Student: What is the target?

Tutor: Glyoxal reductase from Bacteroides fragilis, possibly just one domain of it. The site is a set of largely hydrophobic strands with neighbouring loops and a helix.

Student: Here is the target: MPQLGVGTSTLKETAAECVKHAIGLGYRLVDAAQGYDNEAEVWYGIKESGIGRSEVFIISKVSPDAVRSGKVRESLDRTIEASGGTYVDLMLIHWPVARKVKGRWRIMEKYVDVGKIRAIGVSNFNPHHVDELLAYARIKPVVNQIKIHPYMEHQEVVGNTFAKGIQVQ

And the starting 87-residue minibinder: MLLPFPQLIFFVDNGKVLRFIKDPDGSFIVYFSVRNSPFDDSFEYKTFKNPEELEKFIDELEKKYGFKLSRAQRILLDIIIRFLKRR

How do they meet?

Tutor: The binder's first strand pairs with the target's V142 to I146 stretch, while its second helix lies against the target's L4, L29 and F57. All structures and outcomes here are computed, not measured. Mutations always refer to the binder, and the baseline is the best design so far.

Student: Take F10→L with F11→R, in the first strand. F10 rests on the target's V143, while F11 contacts V130, P141, V143 and N144 and makes a backbone hydrogen bond with V142.

Tutor: A large predicted loss, with no reliable pose. Arginine probably suits that hydrophobic patch poorly, but either mutation could be responsible.

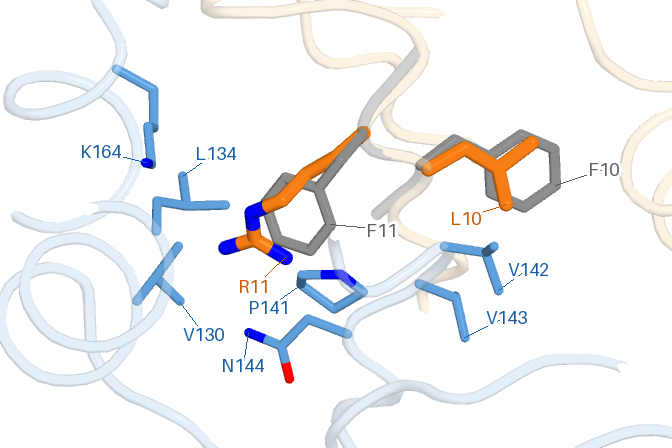
F10→L and F11→R, overlaid on the earlier pose near the target's V130, P141 and V143, with old side chains gray, new ones orange and target residues blue. Only one of the repeated predictions is pictured each time, with dashes for its possible hydrogen bonds; some don't hold up in repeat predictions, and the text doesn't count them.

Student: What about I9→P? I9 touches the target's I146 and pairs backbones with N144.

Tutor: The predicted loss is large, and the binder finds no convincing placement. Proline lacks an amide hydrogen, so it likely breaks the strand pairing.

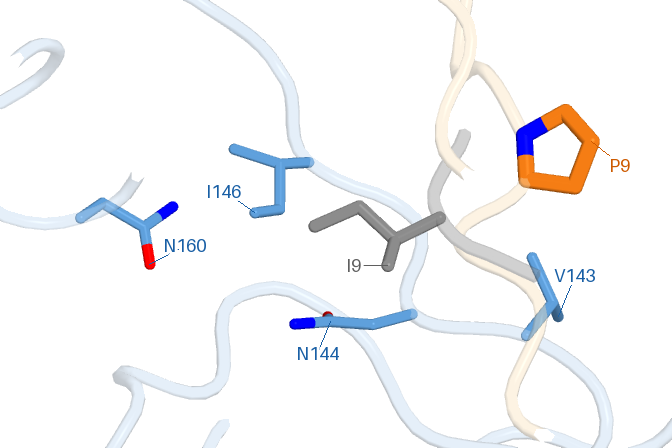
I9→P, overlaid on the earlier pose by the target's N144 and I146.

Student: And A72→F with R86→V, in the second helix? A72 sits against the target's F57, and R86 grazes P2 and Q3.

Tutor: They bring a large predicted loss and leave the pose uncertain. Phenylalanine may not fit where alanine does, though the two mutations are not separated.

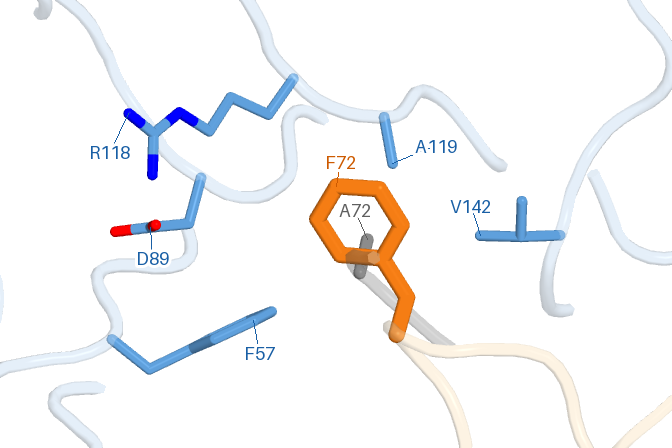
A72→F near the target's F57, A119 and V142.

Student: Next, P4→N with F43→R. P4, in a loop, brushes the target's Q3, and F43, in the fourth strand, brushes I166.

Tutor: A predicted gain, so both enter the baseline. The pose shifts, N4 has no steady partner, and R43 only skims the target's F162 and A163. These contacts do not explain the gain, and neither mutation can take the credit alone.

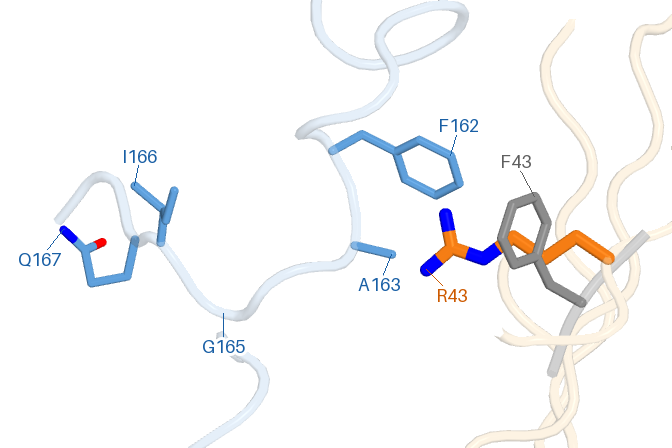
F43→R near the target's F162, A163 and I166.

Student: S33, in the third strand, has no lasting target contact. What does S33→V do?

Tutor: The prediction is essentially unchanged. Valine also stays clear of the target, although the pose moves and the binder's P6 meets the target's H149. The baseline keeps serine.

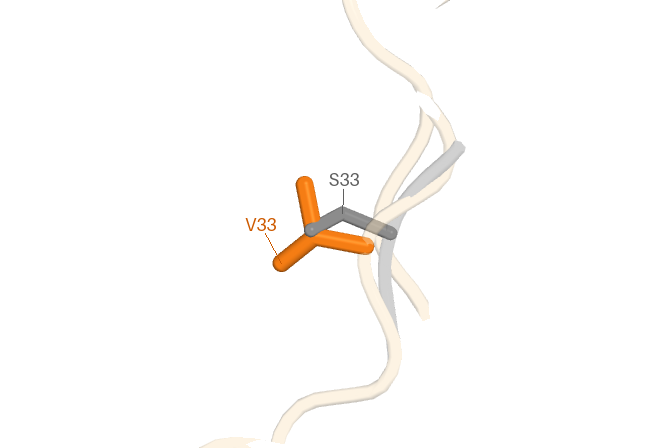
S33→V, with no target residue close enough to draw.

Student: How about P6→D? P6, in the first strand, leans on the target's Q145.

Tutor: That gives a predicted gain and is carried forward. In a shifted pose, D6 pairs backbones with the target's I146, contacts K147 and I148, forms a salt bridge with K147 and hydrogen-bonds to I148's backbone. Replacing proline frees an amide hydrogen, which plausibly extends the strand pairing.

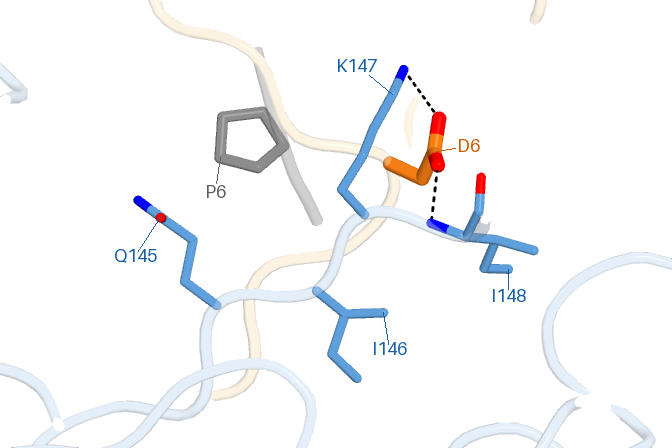
P6→D beside the target's I146, K147 and I148.

Student: Then D6→H, replacing the aspartate that makes those contacts?

Tutor: No real predicted change, so D6 stays. The pose moves, and histidine keeps only the backbone bond to the target's I146. That suggests backbone pairing matters more here than the salt bridge.

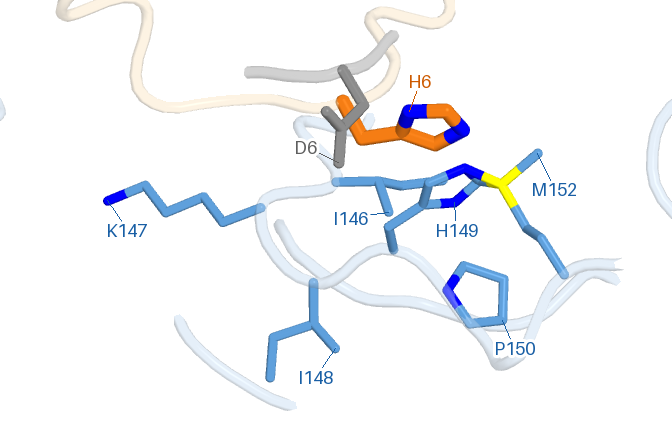
D6→H near the target's I146, K147 and I148.

Student: And F83→E? In the baseline, this helix residue hardly reaches the target's Q3.

Tutor: The candidate is predicted to be level with the baseline, which stands. Glutamate has no stable contact, and the ring probably had little to contribute in this pose.

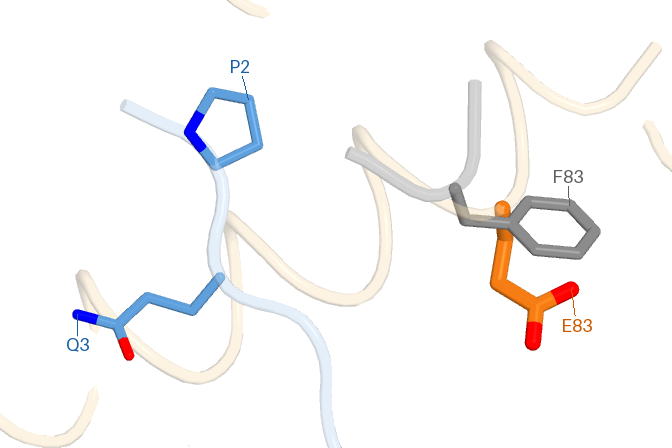
F83→E near the target's P2 and Q3.

Student: Consider Q73→W. In the second helix, Q73 hydrogen-bonds to the backbone of the target's V142.

Tutor: A large predicted loss follows, with no dependable pose. Tryptophan is probably too bulky and unable to reproduce glutamine's hydrogen bond.

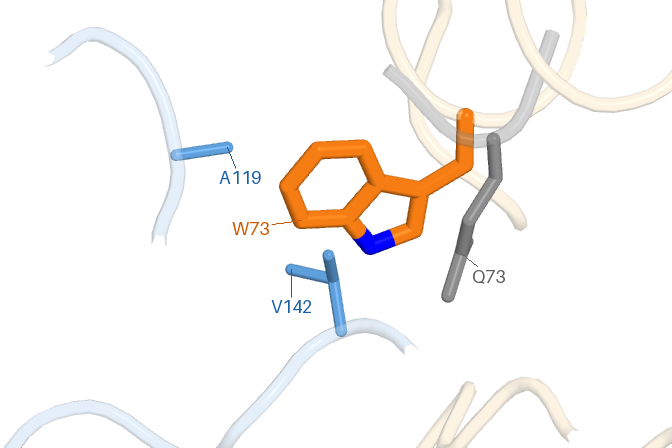
Q73→W beside the target's A119 and V142.

Student: What of N4→Y? The binder's N4 now just grazes the target's K147.

Tutor: Neither a predicted gain nor a loss, so asparagine remains. Tyrosine settles against the target's V6 and D31 as the pose shifts, but extra contact does not necessarily make a better design.

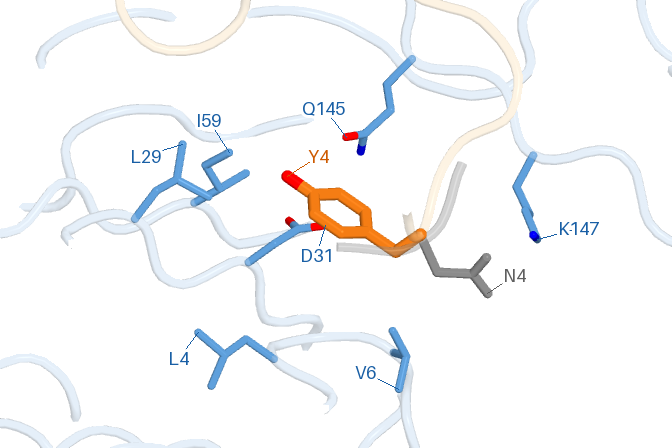
N4→Y near the target's V6, D31 and K147.

Student: R35 is a loop residue without a steady target partner. How does R35→M fare?

Tutor: About the same in the prediction, and arginine is kept. The pose moves, but methionine finds no partner either, which may be why the swap matters little.

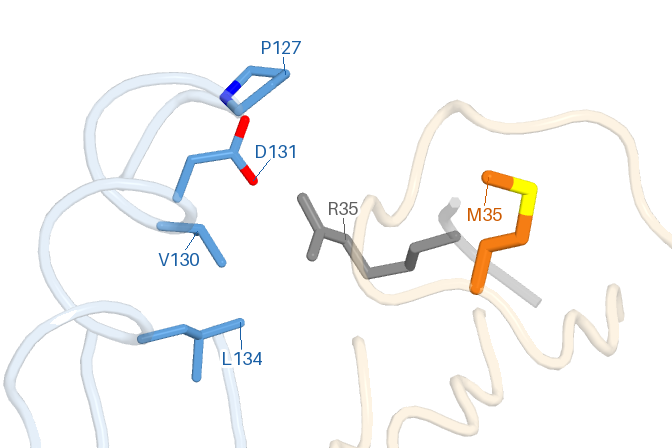
R35→M near the target's V130, D131 and L134.

Student: And L8→F, where the first strand touches the target's Q145?

Tutor: The predicted outcome holds steady, so leucine stays. In an adjusted pose, phenylalanine contacts the target's V143 and Q145, and the binder's N4 gains a backbone hydrogen bond to Q145. Either hydrophobic side chain seems to serve.

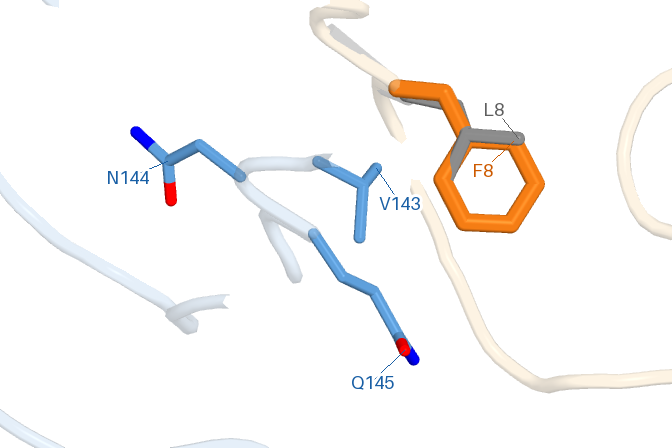
L8→F beside the target's V143, N144 and Q145.

Student: What about I9→Q? I9 still pairs backbones with the target's N144 and rests on I146.

Tutor: This is a predicted gain, and Q9 joins the baseline. The pose shifts, and glutamine keeps both interactions while also lying against N144 and making another hydrogen bond to it. Unlike proline, it likely preserves the pairing, and its amide suits a polar neighbour.

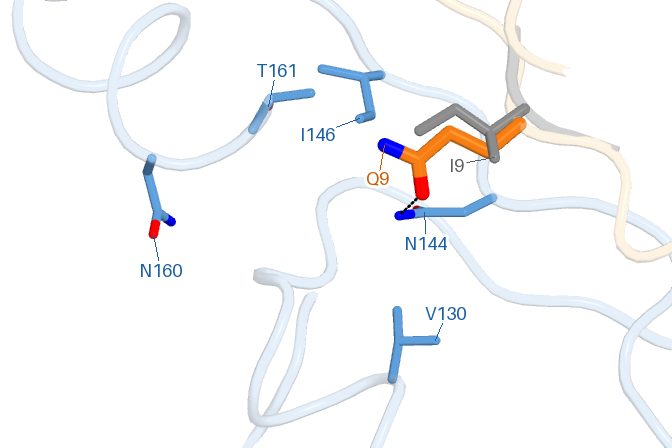
I9→Q beside the target's N144 and I146.

Student: Now D41→Y, at a loop position with no consistent target contact.

Tutor: The candidate suffers a large predicted loss. Tyrosine has no steady contact either, but the pose changes. The binder's L3 picks up the target's L29 and D31, and F5 picks up P2, while the binder's N4, F5 and D6 lose their links to the target's D31, Q145 and I146, respectively. The effect looks indirect, perhaps through the loop's shape.

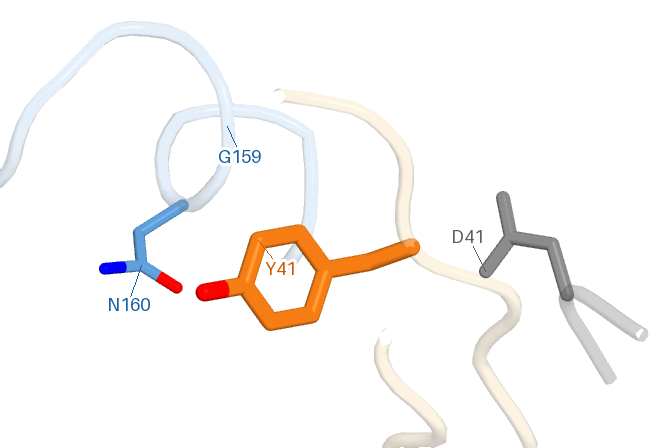
D41→Y near the target's G159 and N160, with the old binder overlaid on the new pose.

Student: And L76→V? This second-helix leucine presses on the target's V143.

Tutor: Here the prediction is a large loss. The pose shifts and valine only brushes the target's L29. The binder's L8 loses the target's V143, and N4 loses D31. Valine is probably too short to fill the space, and it is less comfortable in a helix.

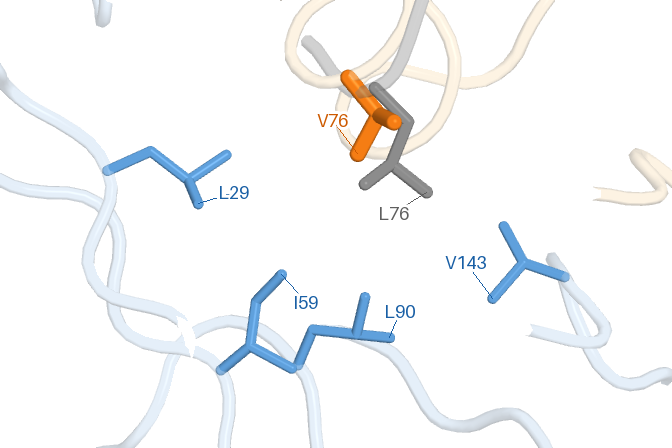
L76→V among the target's L29, I59, L90 and V143.

Student: Suppose D41→Y comes with I79→M. D41 has no steady partner, and I79, in the second helix, contacts the target's L29.

Tutor: Together they give a large predicted loss. Methionine reaches the target's R28, L29 and F57, and the binder's L3 gains contacts in the shifted pose. But Y41 remains unengaged, and the same links vanish as with D41→Y alone. That mutation could explain the loss, so methionine's own effect is unclear.

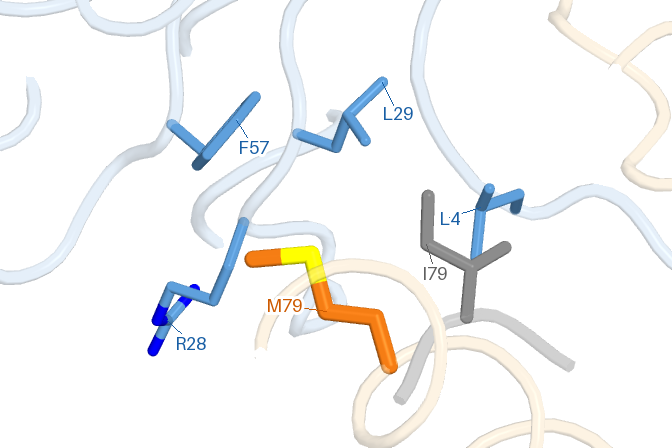
I79→M near the target's R28, L29 and F57.

Student: Which design is best overall?

Tutor: The one carrying P4→N, P6→D, I9→Q and F43→R, a large predicted gain over the start, with a confidently modelled interface.

Its sequence is: MLLNFDQLQFFVDNGKVLRFIKDPDGSFIVYFSVRNSPFDDSREYKTFKNPEELEKFIDELEKKYGFKLSRAQRILLDIIIRFLKRR

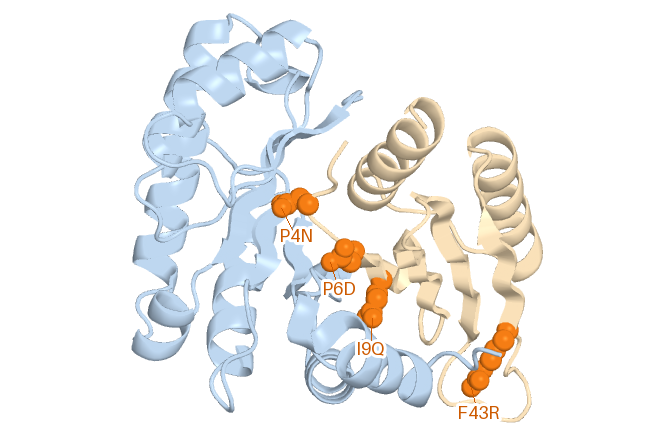
The final complex, with the target pale blue, the binder pale orange and side chains that differ from the start as orange spheres.

Student: So what does this target want from a binder?

Tutor: The predictions favor an unbroken strand at binder positions 6 to 11, paired with the target's V142, N144 and I146. Aspartate or histidine serves at 6, leucine or phenylalanine at 8, and glutamine is preferred at 9. The phenylalanines at 10 and 11 cover the hydrophobic patch around the target's V143 and V130, though they are only tested together.

In the binder's helix, the predictions favor Q73 for its bond to the target's V142 backbone and L76 for its reach to V143, while I75 and I79 cover the target's F57 and L29. They argue against proline at binder position 6 or 9, tryptophan at 73, valine at 76 and tyrosine at 41, and less certainly against charge at 11 or bulk at 72.